Designing an antibody against CopZ

CopZ is a small copper chaperone, here from Cyanobacteriota. The antibody's site spans two helices, neighbouring loops and the edge of a strand.

Target sequence, possibly a single domain: MHISTLEIEGMMCSGCGEIIERAAKKIPGIEKCTVEFSKSQATVVYDPQLVTMETVQRALAGAGYSTQVVENSSVA

Starting antibody: VH: EVQLVESGGGLVQPGGSLRLSCAASGFTVSIYSMHWVRQAPGKGLEWVAYIYPLVDLTYYADSVKGRFTISADTSKNTAYLQMNSLRAEDTAVYYCARLSLAPNSGSLALDYWGQGTLVTVSS VL: DIQMTQSPSSLSASVGDRVTITCRASQSISNFLAWYQQKPGKAPKLLIYSASNLASGVPSRFSGSRSGTDFTLTISSLQPEDFATYYCQQLMRKPLTFGQGTKVEIK

The two are predicted to dock like this:
Amino acid sequence: MHISTLEIEGMMCSGCGEIIERAAKKIPGIEKCTVEFSKSQATVVYDPQLVTMETVQRALAGAGYSTQVVENSSVA
Amino acid sequence: EVQLVESGGGLVQPGGSLRLSCAASGFTVSIYSMHWVRQAPGKGLEWVAYIYPLVDLTYYADSVKGRFTISADTSKNTAYLQMNSLRAEDTAVYYCARLSLAPNSGSLALDYWGQGTLVTVSS
Amino acid sequence: DIQMTQSPSSLSASVGDRVTITCRASQSISNFLAWYQQKPGKAPKLLIYSASNLASGVPSRFSGSRSGTDFTLTISSLQPEDFATYYCQQLMRKPLTFGQGTKVEIK
Repeated sequence: MHISTLEIEGMMCSGCGEIIERAAKKIPGIEKCTVEFSKSQATVVYDPQLVTMETVQRALAGAGYSTQVVENSSVA
Repeated sequence: EVQLVESGGGLVQPGGSLRLSCAASGFTVSIYSMHWVRQAPGKGLEWVAYIYPLVDLTYYADSVKGRFTISADTSKNTAYLQMNSLRAEDTAVYYCARLSLAPNSGSLALDYWGQGTLVTVSS
Repeated sequence: DIQMTQSPSSLSASVGDRVTITCRASQSISNFLAWYQQKPGKAPKLLIYSASNLASGVPSRFSGSRSGTDFTLTISSLQPEDFATYYCQQLMRKPLTFGQGTKVEIK
């Protein structure tokens, strides 16, 4: 499992976080997606054999949210 | 090759209904945000609605909210705009368009457009 | 809703002229602005995305820039095929509003 942190543009309210989490959860290979509103960030835990961060970012862009990957790590 | 083909336009009386179709090829509609944009004769572009089929997310301009319904049939790779309670001011060419998804560049834009279909609402 | 105010609404220019079109957002939209070109009877065509990036196949005489909430489309040397109407669109917040358009006509 890999963990990636996304910086999210245009996050204005806590309700936006729910939409982002719901979009990410629809993608096969996503274990977990948690939005931290105060940081305008999302943390995504995923299986790199099933999904790329590009695919996750495409899903969020479809909902109207531009993102950048700002941190990557493997689960210890 | 990405292509979008609208259909279903025509002449309709006020209060009537039409369903517009946007048939897509060269990409999978289910993972793209699909938009309707209209243009009244001699006027500018007006954003109407979008659907993101992945999460059934929809949004409508206030001018059409409650009268128009956007939907998608992913098995047919097609988006639809059901237009009810049509008014003379709904007369326009209706375009469907795809939102670009280039997340590494932060690129959001309507990168591919159909040819448009004309809707005329007249007595 | 975010309003997009384009200026001018029309202009007349000669082949070879430098043309500048401005679009102002009513609030911050970061760089989430696109420019489109539309010729009579045709669908709009994407020119610029993210305020300053040329779309594929767009000639280098087109450029875009941002200063705060002011966005500019520049055509460095106008060509006969550039006579069209130009629209900006913000993609920051729904509804994804367009400017009213700028018609570029031959002088």

None of these antibodies has been made or assayed, so every structure and outcome is computed. Numbering is sequential along each chain. Antibody residues are marked HC (heavy chain) or LC (light chain), and unmarked residues are the target's. Each variant is built on and compared with the incumbent, the best design so far.

Q: LC F32, in CDR-L1, rests against loop residues E9 and S66. What does LC F32Q do?

A: Computed binding goes up, and the variant becomes the incumbent. The glutamine hydrogen-bonds to both residues, and LC S30 gains a hydrogen bond to E9. An amide probably suits this polar patch better than a phenyl ring.

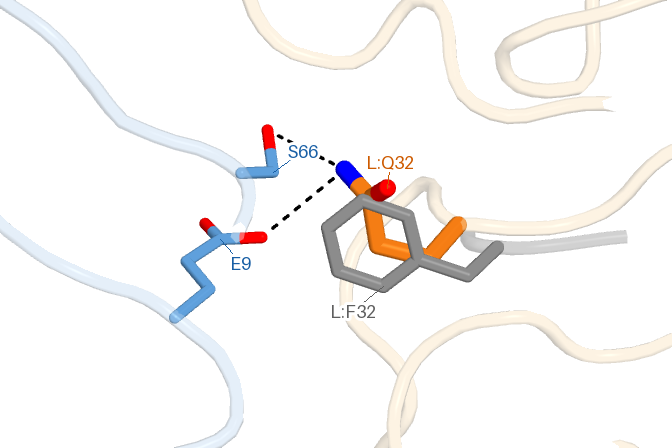
LC F32Q beside E9 and S66, with the old side chain gray, the new one orange and target residues blue. Only one of the repeated predictions is pictured each time, with dashes for its possible hydrogen bonds; the text goes by what most predictions agree on, which may be fewer bonds.

Q: HC L108, in CDR-H3, lies against A61 and G64. How does HC L108N fare?

A: Computed binding goes down sharply, and the incumbent stays. No reliable pose emerges. Alanine and glycine offer no side-chain hydrogen bonds, so burying an amide against them is probably costly.

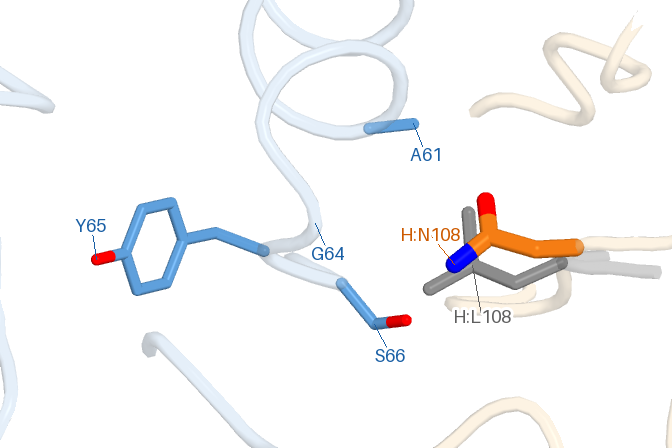
HC L108N with A61, G64, Y65 and S66.

Q: HC L54, in CDR-H2, touches K26 and A59. What comes of HC L54F?

A: It is predicted to boost binding and is kept. The phenylalanine contacts A23, K26 and I27, and its backbone hydrogen-bonds to K26. The larger ring seems to cover more nonpolar surface at the end of this helix.

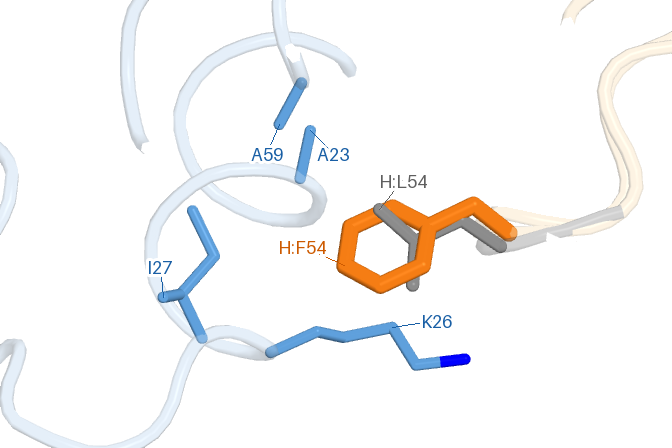
HC L54F with A23, K26, I27 and A59.

Q: HC V55 touches A23 and hydrogen-bonds through its backbone to R22, HC S105 grazes S66 and T67, and LC M92 meets E9. What about HC V55I/HC S105V/LC M92L?

A: Computed binding goes up, and all three carry forward. HC I55 keeps the hydrogen bond and adds packing against R22, HC V105 meets E54 and Q57, and LC L92 touches both E9 and G10. Broader packing may explain the gain, but no single substitution can be credited.

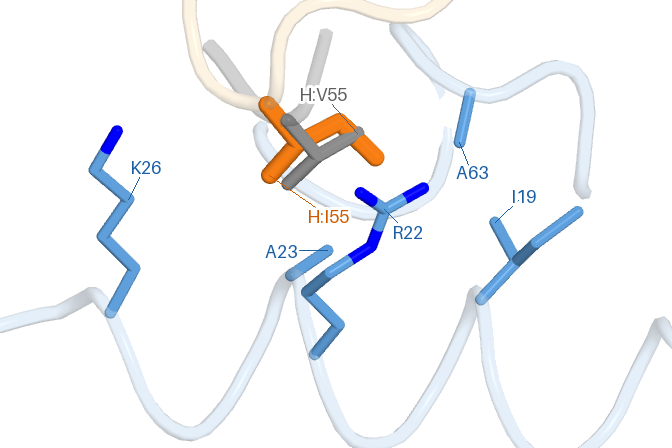
HC V55I with I19, R22, A23, K26 and A63.

Q: HC L57 sits against I19 and A63, while the backbone of HC G106 hydrogen-bonds to S66. How does HC L57F/HC G106A compare?

A: The pair is predicted to diminish binding and is dropped. HC A106 keeps the hydrogen bond, but HC F57 touches only I19. The lost A63 contact could be responsible, as could a stiffer CDR-H3 without its glycine.

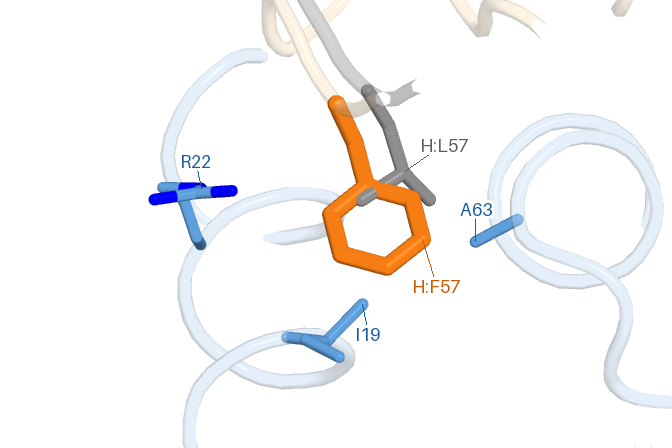
HC L57F with I19, R22 and A63.

Q: HC S33, in CDR-H1, touches G62, and HC L101 leans on R58 and A61. What happens with HC S33E/HC L101Q?

A: Computed binding goes down steeply, so neither is kept. The complex has no dependable pose. Glutamate may be too large and charged to sit against G62, and glutamine may cover A61 poorly, but their effects cannot be separated.

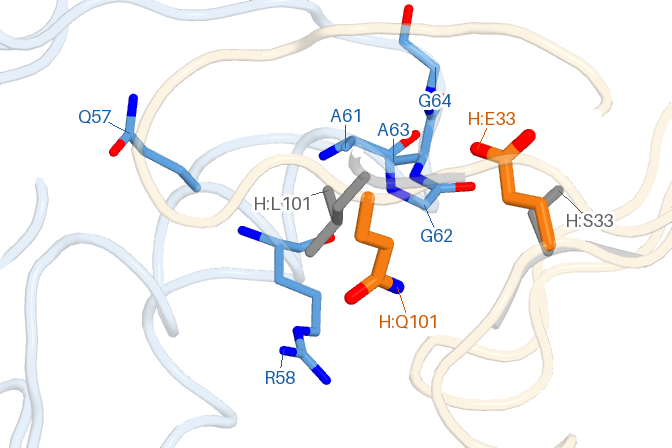
HC S33E/HC L101Q laid onto the earlier design's pose, with Q57, R58, A61, G62, A63 and G64.

Q: HC Y52 covers A59, G62 and A63 and hydrogen-bonds to the backbone of A59. What is the effect of HC Y52L?

A: It is predicted to diminish binding greatly and is discarded. The antibody cannot be placed with confidence. These small residues probably form a shallow surface that a flat ring covers better than a branched chain.

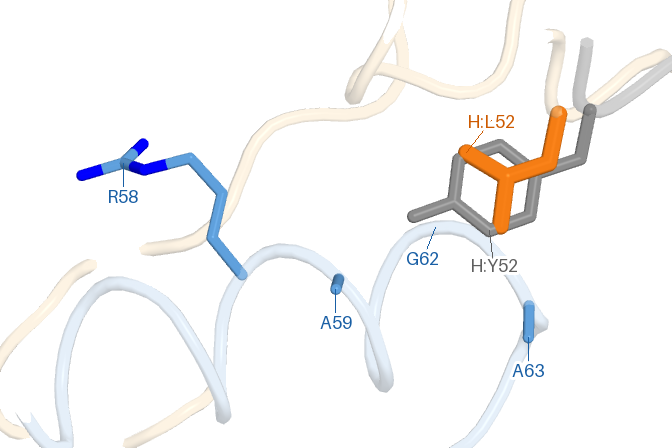
HC Y52L with R58, A59, G62 and A63.

Q: HC I55 contacts R22 and A23, with a backbone hydrogen bond to R22. Where does HC I55H lead?

A: Computed binding goes down a long way, and isoleucine stays. The pose is too uncertain to read contacts from. A polar ring may be a poor match for alanine and the hydrocarbon stem of arginine.

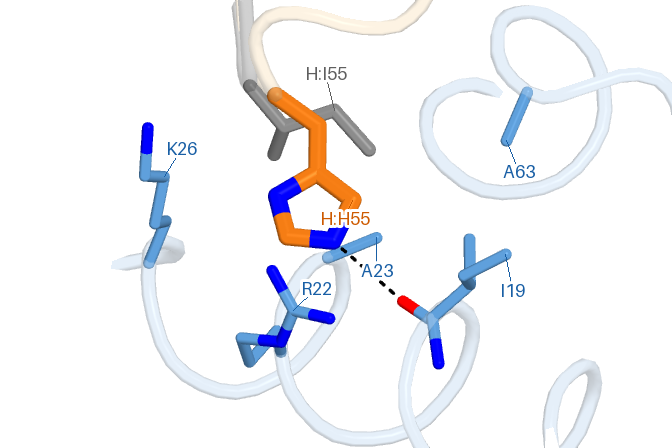
HC I55H with I19, R22, A23, K26 and A63.

Q: HC F54 covers A23, K26 and I27, HC L108 now contacts A61, G64 and S66, and LC R93 touches M12. How does HC F54L/HC L108E/LC R93H do?

A: The trio is predicted to diminish binding severely and is set aside. HC L54 reaches only K26, HC E108 makes no lasting contact, and LC H93 still touches M12. CDR-H3 gains contacts through HC P103 and HC S107 but loses those of HC V105 and HC G106. Earlier variants make both heavy-chain substitutions plausible causes, though neither is isolated here.

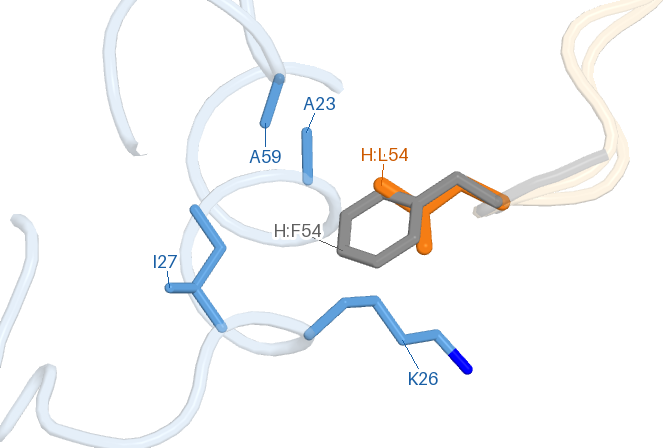
HC F54L with A23, K26, I27 and A59.

Q: LC Q32 hydrogen-bonds to E9 and S66. What follows from LC Q32R?

A: Computed binding goes down, so glutamine remains. The arginine forms a salt bridge with E9 and still hydrogen-bonds to S66, while HC V105 loses touch with E54. These contacts do not clearly explain the decline.

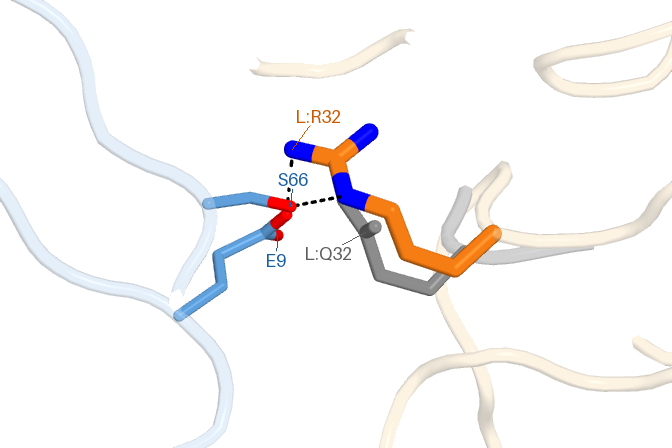
LC Q32R with E9 and S66.

Q: Returning to HC Y52, which lies over A59, G62 and A63, what does HC Y52R do?

A: Computed binding goes down heavily, and the incumbent stands. No credible pose is found. A flexible, charged side chain is probably ill suited to this small, uncharged patch.

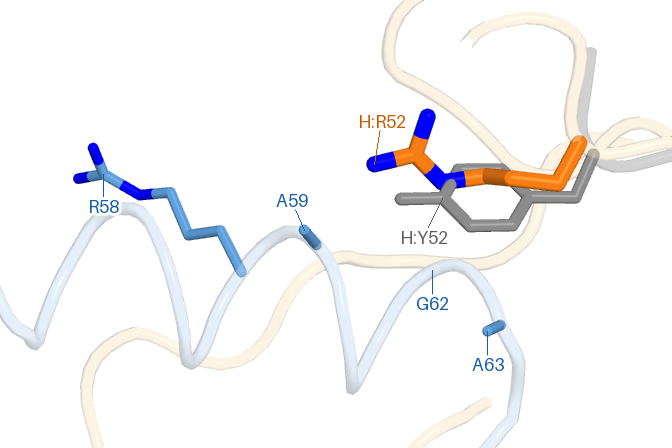
HC Y52R with R58, A59, G62 and A63.

Q: HC Y59, in CDR-H2, only brushes I19. How does HC Y59F turn out?

A: Computed binding is about the same, and the substitution is not adopted. The phenylalanine has no consistent target contact, suggesting that the hydroxyl contributes little at this fringe position.

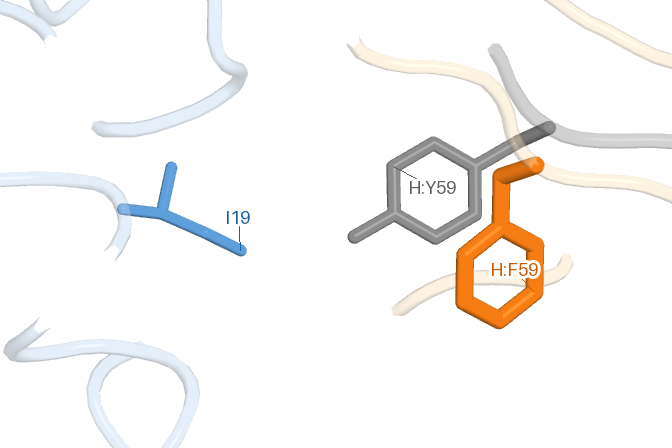
HC Y59F with I19.

Q: Besides covering A59, G62 and A63, HC Y52 hydrogen-bonds to the A59 backbone. What about HC Y52F?

A: Predicted binding is essentially unchanged, and tyrosine stays. The ring keeps all three packing contacts but loses the hydrogen bond, while HC G106 gains a backbone-to-backbone one with T67. Taken with the leucine and arginine variants, this suggests that the ring matters more than the hydroxyl.

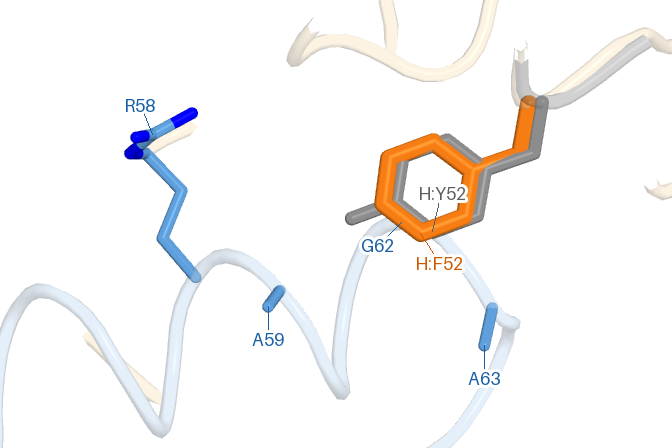
HC Y52F with R58, A59, G62 and A63.

Q: HC L108 rests on A61, G64 and S66. What is the result of HC L108Y?

A: It is predicted to diminish binding and is not kept. The tyrosine touches only A61. Given the asparagine result too, this spot appears to favor a nonpolar side chain of about leucine's size.

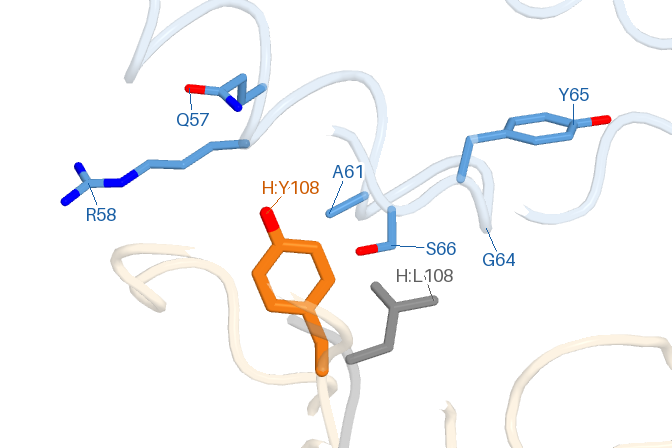
HC L108Y with Q57, R58, A61, G64, Y65 and S66.

Q: HC F54 lies against A23, I27 and the positively charged K26. How does HC F54D fare?

A: Computed binding goes down markedly, and phenylalanine is retained. The aspartate keeps its packing and backbone hydrogen bond with K26 but forms no salt bridge. Contact with A23 and I27 disappears, as does the hydrogen bond from HC I55 to R22. Nonpolar coverage seems to count for more here than opposite charge.

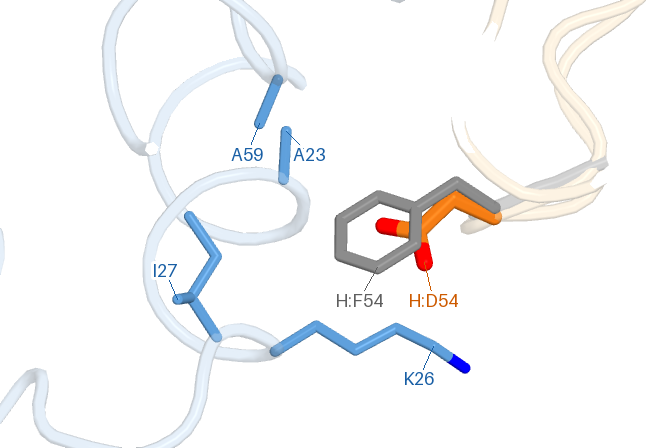
HC F54D with A23, K26, I27 and A59.

Q: HC L101 contacts R58 and A61, while HC P103 has no regular partner on the target. What does HC L101Y/HC P103I bring?

A: Computed binding goes up, making this the incumbent. HC Y101 lies against Q57, A61 and S66, hydrogen-bonds to the T67 backbone, and uses its own backbone to hydrogen-bond to R58. HC I103 meets E54, Q57 and R58, while HC V105 gives up E54 and Q57. The pair probably grips this helix and the adjoining strand more fully, though each one's share is unknown.

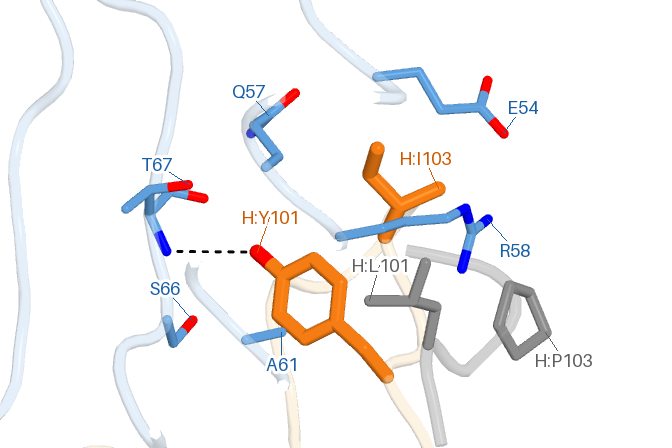
HC L101Y/HC P103I with E54, Q57, R58, A61, S66 and T67.

That variant is the best overall, with computed binding far above the start. It carries HC L54F/V55I/L101Y/P103I/S105V and LC F32Q/M92L.

Final antibody: VH: EVQLVESGGGLVQPGGSLRLSCAASGFTVSIYSMHWVRQAPGKGLEWVAYIYPFIDLTYYADSVKGRFTISADTSKNTAYLQMNSLRAEDTAVYYCARLSYAINVGSLALDYWGQGTLVTVSS VL: DIQMTQSPSSLSASVGDRVTITCRASQSISNQLAWYQQKPGKAPKLLIYSASNLASGVPSRFSGSRSGTDFTLTISSLQPEDFATYYCQQLLRKPLTFGQGTKVEIK

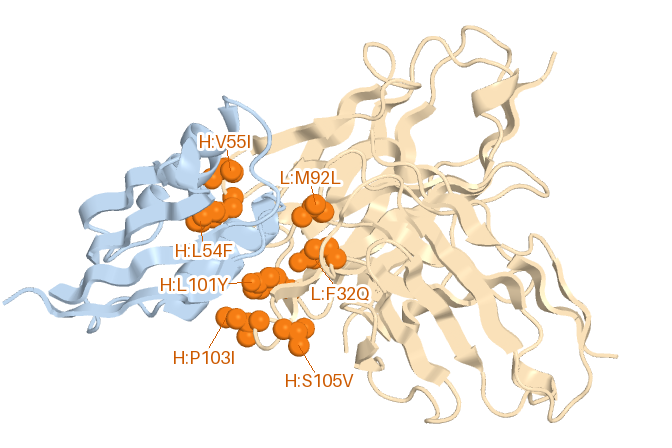
The final complex, with the target pale blue, the antibody pale orange and side chains that differ from the start as orange spheres.

For this target, the predictions favor nonpolar cover over the helices and neutral hydrogen bonding at the edge. They call for an aromatic ring at HC 52 over A59, G62 and A63, phenylalanine at HC 54 against A23, K26 and I27, an aliphatic side chain at HC 55 by R22 and A23, and leucine at HC 108 over A61 and G64. Glutamine at LC 32 suits E9 and S66. Tyrosine at HC 101 and isoleucine at HC 103 are favored as a pair, while the case for keeping HC S33 and HC L57 also rests on combined substitutions.

The predictions argue against small polar or charged replacements in the nonpolar core, histidine at HC 55 and tyrosine at HC 108. They also discourage adding a charge merely because its opposite lies nearby, as with aspartate at HC 54 or arginine at LC 32.